Substitutions in a nanobody against interleukin-17C

The target, interleukin-17C from Gadiformes (possibly one domain of the protein): MSIHMFHTQLLVVLLGVSCVAVRANASHCYDEEQLEERAQKELKRLHQHFLDPKPEPAGPAAAPGGRCPVGLYAGLSSQPLHTRSISPWRYVYDTDKDRFPRRISVAECLCGGCITLRPGEDTAAEDFTYLSAAVLQHRLVLKKELCKDGRYRLVPHDQAVAVGCTCATPNY

The starting nanobody, a 112-residue VHH: EVQLVESGGGLVQAGGSLRLSCVASGITSKLLQMAWYRQPPGNERDWVATILDDRTYYADSVKGRFTVSRDNAKNTLYLQMNSLEPEDTATYYCWDVNRDIWGQGTLVTVSS

Backbone model:
Amino acid sequence: MSIHMFHTQLLVVLLGVSCVAVRANASHCYDEEQLEERAQKELKRLHQHFLDPKPEPAGPAAAPGGRCPVGLYAGLSSQPLHTRSISPWRYVYDTDKDRFPRRISVAECLCGGCITLRPGEDTAAEDFTYLSAAVLQHRLVLKKELCKDGRYRLVPHDQAVAVGCTCATPNY
Amino acid sequence: EVQLVESGGGLVQAGGSLRLSCVASGITSKLLQMAWYRQPPGNERDWVATILDDRTYYADSVKGRFTVSRDNAKNTLYLQMNSLEPEDTATYYCWDVNRDIWGQGTLVTVSS
Repeated sequence: MSIHMFHTQLLVVLLGVSCVAVRANASHCYDEEQLEERAQKELKRLHQHFLDPKPEPAGPAAAPGGRCPVGLYAGLSSQPLHTRSISPWRYVYDTDKDRFPRRISVAECLCGGCITLRPGEDTAAEDFTYLSAAVLQHRLVLKKELCKDGRYRLVPHDQAVAVGCTCATPNY
Repeated sequence: EVQLVESGGGLVQAGGSLRLSCVASGITSKLLQMAWYRQPPGNERDWVATILDDRTYYADSVKGRFTVSRDNAKNTLYLQMNSLEPEDTATYYCWDVNRDIWGQGTLVTVSS
């Protein structure tokens, strides 16, 4: 039997023991006035403080009458990457009063298909042989949950968040 | 182990209407992006409609006649089909785009 395998396993076990305190905090009930502060501390402790992209004001990606910006910009690479994609998206706020953070940025696909050049033409069009698909990232958030005493606890919750859109073909 | 089950297909005369349903089971989160495709007899699957959050998109051949919608509380996707034509005859499939899961399909036959 290898002595090196035994030492490696012992080190991993010792490092894992320090996680017990996290579970005790999740069972504690707070007054509603304490929730924001406690949630911010817990999210920071769990390394869940993200730099969310900010929603953009109305701009080139917000075309009139439709949101799929099939027109190509003649400008250089001054536009953000997400507006130069053939599966472009914008950022919008998702707001949930029972979640911490209350507001997160999510991607909203601007097209149903993808932007392609038509054969023999100089102009782009929306091509529905492809599909703009949201790319999801799972993110840990805290949800407000009612205790029996009328106060609240903060419960970890896995939330799927759209972080961008990609152009895909169906798998049939 | 998410499953999609389509229903509501059948035989209908041209000019008639049908509403298809696609019920998702085994879902623990919202349906985010869903689509309807159809496969005419002897042909490849064709895109019909997509719903992405609150936005809907339609193939030119069905625009104005078909409406896609969903009820997130019931995890159900709908396709309302009006003014049906014989060319709409196909097996209709729903697709959960993000989970990459297809239903088994429901047959729609439009007689002239």

Residues are numbered sequentially along each chain, not by an antibody scheme. All structures and binding effects described here were computed, and none was measured.

The site combined strands and loops. In the starting model, the binder's CDR1 lay along the target strand carrying S132, A133, A134 and L136, while CDR2 met target E108, C109, C111 and G112. CDR3 and several framework residues covered target F128, L131 and the C-terminal P170, N171 and Y172. This design served as the first lead.

1. Y57I, in CDR2, came out behind in the prediction. The tyrosine had rested against target C111 and G112, and with isoleucine the binder could not be placed reliably. A flat ring probably covers this glycine-containing loop better than a branched side chain does. The starting design remained the current lead.

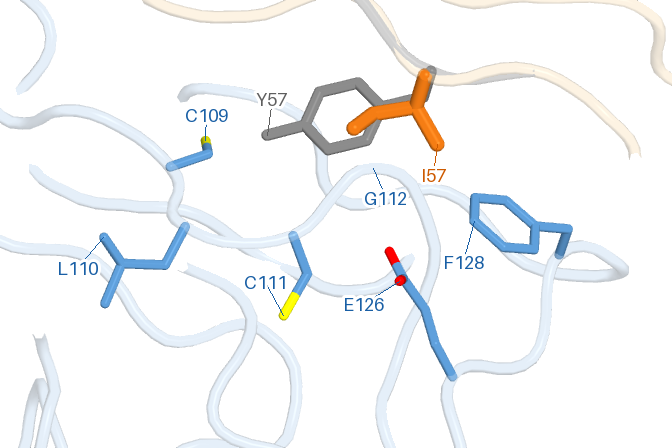
Y57I overlaid on the earlier pose near target C111 and G112, with the old side chain gray, the new one orange and target residues blue. The close-ups each come from a single predicted structure, whose polar contacts are dashed; a bond that most other predictions lack is treated as absent in the text.

2. L32R, in CDR1, also fell behind in the prediction and was dropped. The leucine had leaned on target L136, whereas the arginine candidate had no dependable binding pose. A charged group may be a poor partner for that nonpolar side chain.

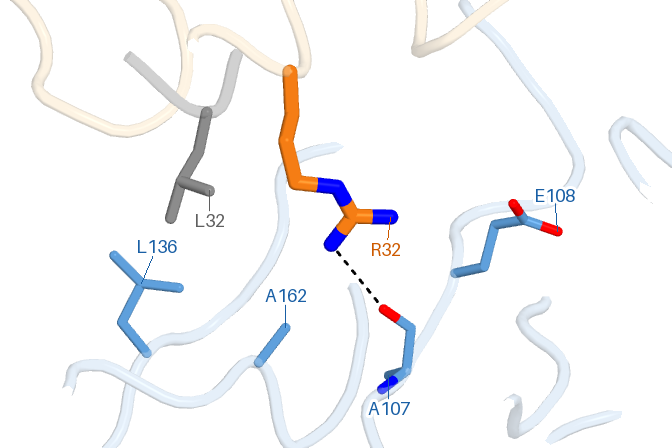
L32R beside target E108, L136 and A162.

3. With D53Y, in CDR2, the candidate came out ahead in the prediction and became the current lead. The aspartate had made no lasting contact, but tyrosine reached target V106 and A162, and binder R55 also met target G66. The gain plausibly came from covering a hydrophobic patch with an aromatic ring.

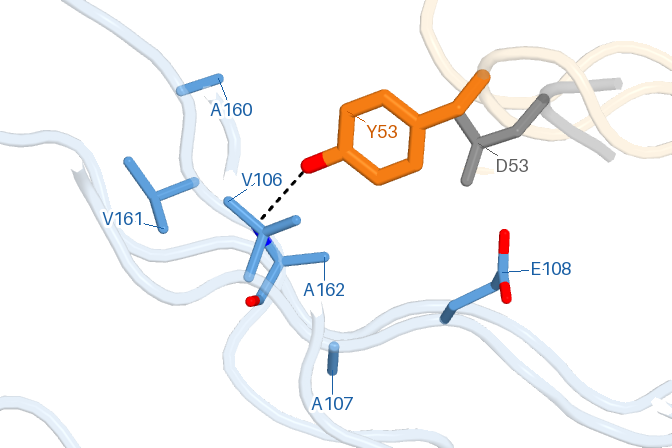
D53Y with target V106, A160, V161 and A162.

4. D100N, in CDR3, moved ahead in the prediction and was kept. The aspartate had hydrogen-bonded to target N171, which the asparagine only grazed. The contacts do not explain the gain, although a neutral amide may be easier to shield from water than a carboxylate.

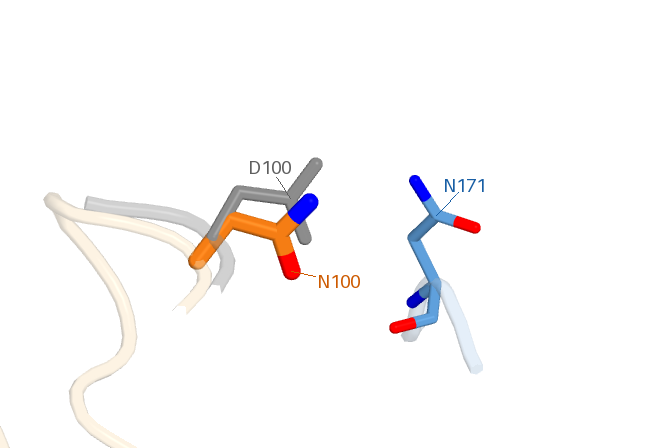
D100N next to target N171.

5. L32W put the candidate far behind in the prediction. In the current lead, this CDR1 leucine no longer held a consistent contact, and tryptophan left the pose uncertain. The larger ring may not have fitted with its neighbors as they then stood. Leucine stayed.

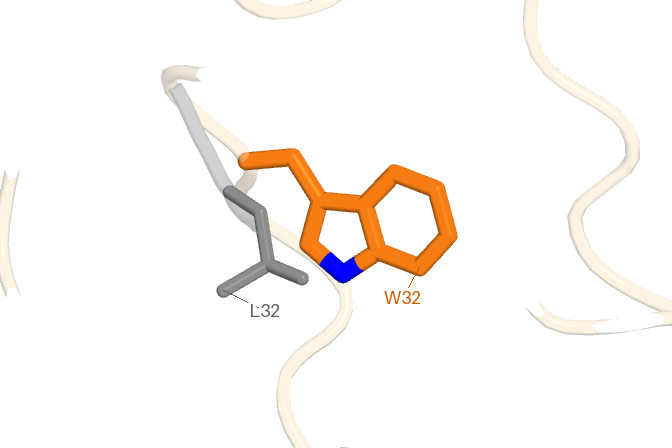
L32W overlaid on the earlier pose, with no target residue near enough to draw.

6. V97Y, in CDR3, landed far behind in the prediction and was discarded. The valine had sat against target L131, and no reliable complex emerged with tyrosine. Space beside that strand was probably too tight for a ring.

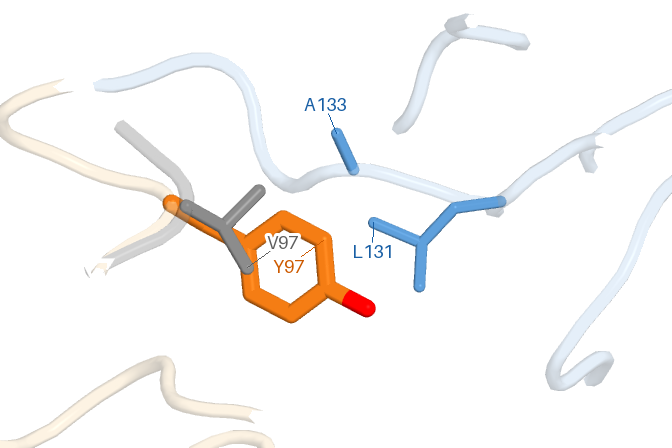
V97Y overlaid on the earlier pose beside target L131 and A133.

7. The prediction put L31F, in CDR1, ahead, making it the current lead. Neither side chain touched the target consistently, so the effect was presumably indirect. Binder W47 gained contact with target L131, and binder Y53 with target E108 and, by a hydrogen bond, the C109 backbone. Meanwhile, binder Q33 lost its hold on target A133 and A134, and binder L52 left target C109.

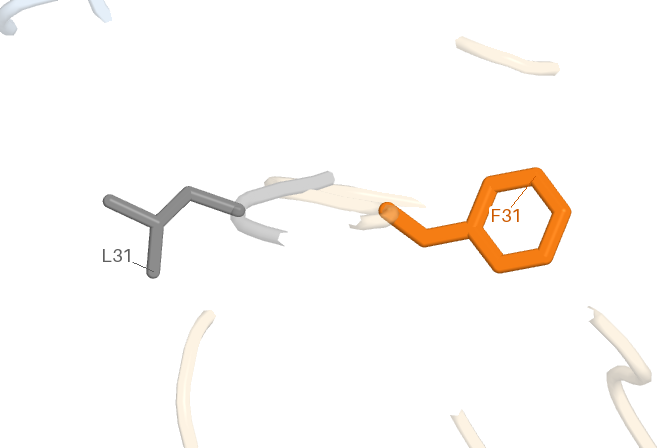
L31F with the old binder overlaid on the new pose and no target residue near enough to draw.

8. R55D, in CDR2, came out far behind in the prediction and was not kept. The arginine had donated hydrogen bonds to the backbone of target C109 and L110, and without it the pose was unresolved. Aspartate cannot donate those bonds, and its charge would be expected to repel nearby target E108.

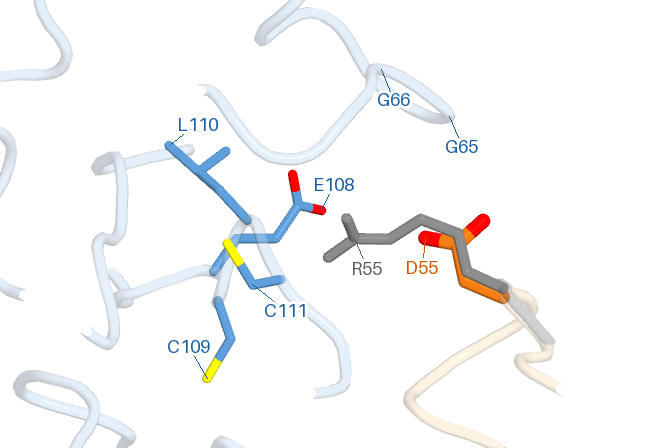
R55D overlaid on the earlier pose near target E108, C109 and L110.

9. V97Y, now on the lead carrying F31, again finished far behind in the prediction. Valine only brushed target L131, A133 and A168 here, yet tyrosine still gave no trustworthy pose. Light contact need not mean there is room for a large residue, and valine was retained.

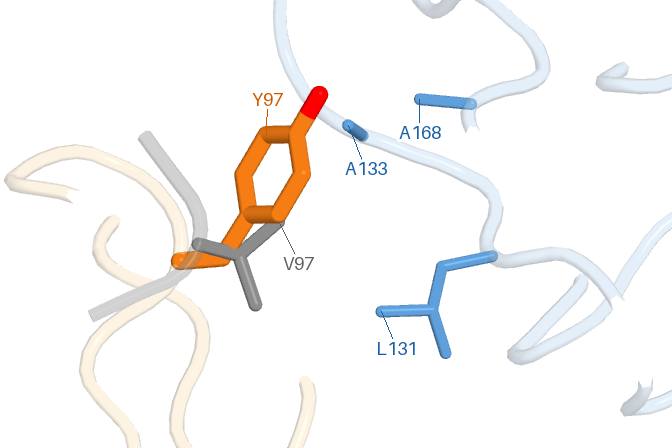
V97Y with target L131, A133 and A168.

10. T50S, in CDR2, came out ahead in the prediction and was carried forward. Both side chains just skimmed target L131. However, binder Q33 and V97 now settled against that leucine, and binder Y57 hydrogen-bonded to the target G112 backbone. Removing a methyl group may have let the surfaces sit closer.

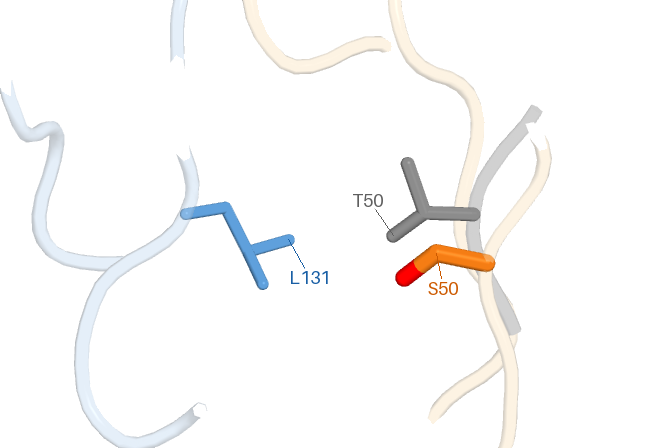
T50S beside target L131.

11. F31S/L32W/Q33N/L52I, spanning CDR1 and CDR2, pulled ahead in the prediction and became the current lead, with a shifted pose. Binder S31 gave up phenylalanine's faint contact with target A134, while W32 reached target L136 and A160, where leucine had held no lasting contact. Glutamine 33 had touched target L131 and bonded to the G112 and S132 backbones; asparagine instead lay on A133 and A134, bonding to the latter's backbone. Binder I52 joined it on those alanines, leaving target C109.

Elsewhere, binder Y53 traded target E108 and C109 for V106 and L136, R55 lost its bond to target C109, and W47 gained target G112. No single substitution can take the credit. Since L32W alone had fared badly, its fit seemed to depend on its surroundings.

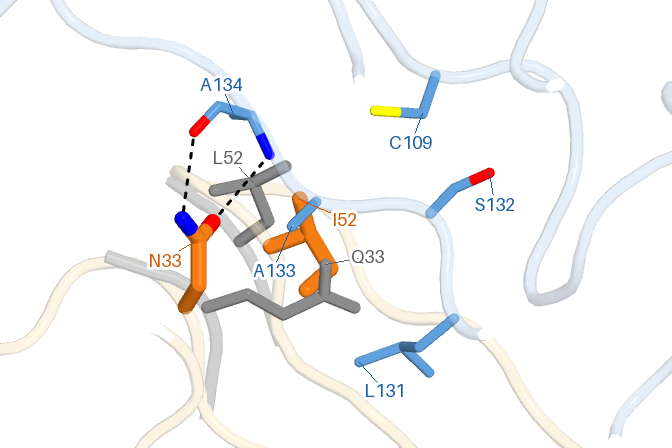
Q33N and L52I near target C109, S132, A133 and A134, with the old binder overlaid on the new pose.

12. A35R, in CDR1, dropped far behind in the prediction and was set aside. Alanine had lightly touched target L131, and the arginine candidate could not be positioned with any certainty. A long, charged side chain probably crowded this nonpolar spot.

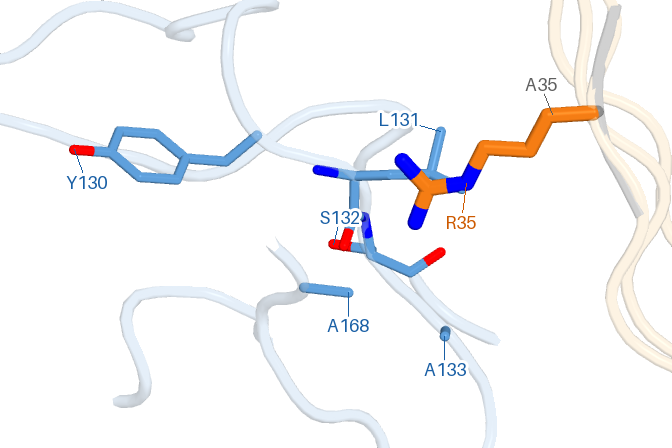
A35R overlaid on the earlier pose near target L131, A133 and A168.

13. N33D, in CDR1, came out about level in the prediction, so the current lead stood. Aspartate kept the contact and backbone hydrogen bond with target A134 but lost A133, while binder V97 gained target L131. The shared size and hydrogen bond may have mattered more than charge.

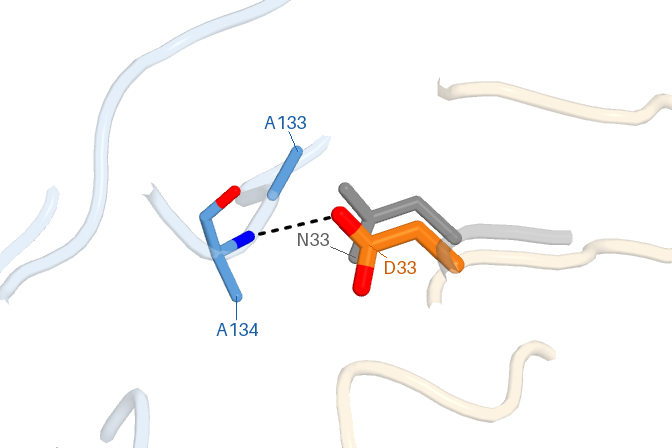
N33D with target A133 and A134.

14. W32V/I52L/R55N/W95I, across all three CDRs, ended far behind in the prediction and was rejected. Binder V32 kept target L136 but lost A160, and L52 moved from target A133 and A134 to C109, S132 and A133. Binder N55 touched target E108 without arginine's salt bridge, and I95 lost tryptophan's contacts with target L131, T169 and P170. Binder Y53 also slipped off target A160. Added contacts from binder V97 and N100 apparently did not compensate, though the cost of each substitution is unknown.

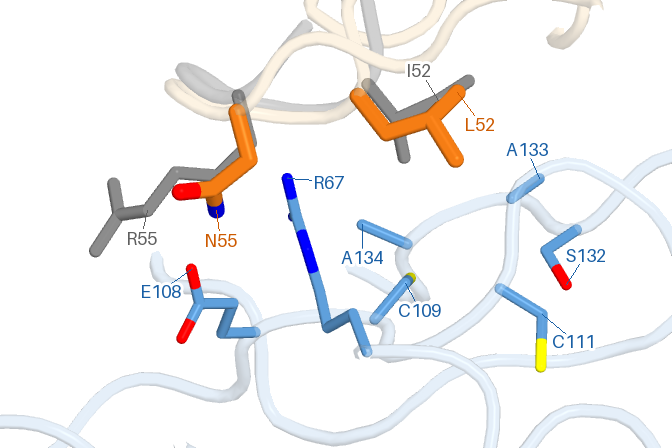
I52L and R55N among target E108, C109, S132, A133 and A134.

15. N33Y/Y53W/Y57R/N100D, also across the three CDRs, came out far behind in the prediction and was not adopted. No dependable pose remained. All four original side chains had been engaged, each with a hydrogen bond: binder N33 at target A134, Y53 on the patch around target A160, Y57 at target C109, and N100 at target N171. Crowding from the larger rings or loss of the Y57 ring could be responsible, but the effects cannot be separated.

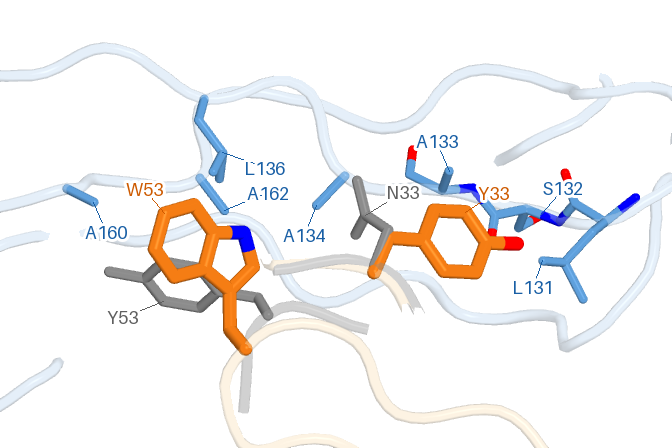
Y53W and N33Y overlaid on the earlier pose near target A133, A134, L136, A160 and A162.

The best design was candidate 11, which differed from the start by L31S/L32W/Q33N/T50S/L52I/D53Y/D100N. It came out far ahead of the start in the prediction, with a confidently modelled interface.

Its sequence: EVQLVESGGGLVQAGGSLRLSCVASGITSKSWNMAWYRQPPGNERDWVASIIYDRTYYADSVKGRFTVSRDNAKNTLYLQMNSLEPEDTATYYCWDVNRNIWGQGTLVTVSS

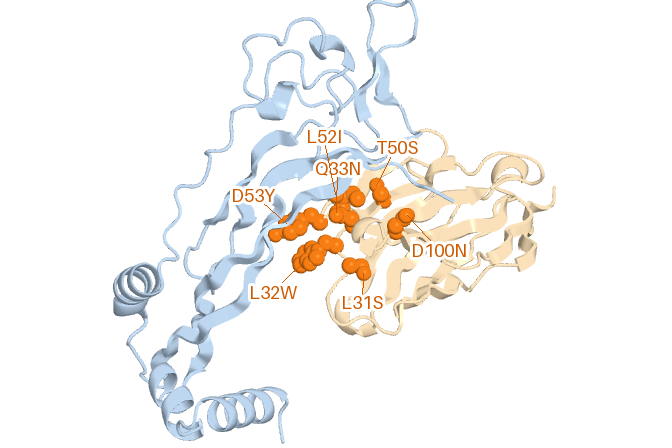
The final complex, with the target pale blue, the binder pale orange and side chains that differ from the start as orange spheres.

For this target, the predictions favored aromatic coverage of nonpolar surfaces. Binder Y53 covered target V106, L136 and A160 to A162, and Y57 lay over target C109, C111 and G112. Binder W95, Y37, R45 and W102 together enclosed the target's C-terminal tail, while W47 covered target G112, F128 and L131. W32 suited target L136 and A160, but was favored only alongside other substitutions.

Along target L131 to A134, the predictions favored modest side chains: alanine at binder position 35, serine at 50, valine at 97, an aliphatic residue at 52 and a short hydrogen-bonding residue at 33. They also favored arginine at 55, opposite target E108, and neutral asparagine at 100, by target N171. The choices they disfavored were arginine at 32 or 35, tyrosine at 97, aspartate at 55 and isoleucine in place of the ring at 57.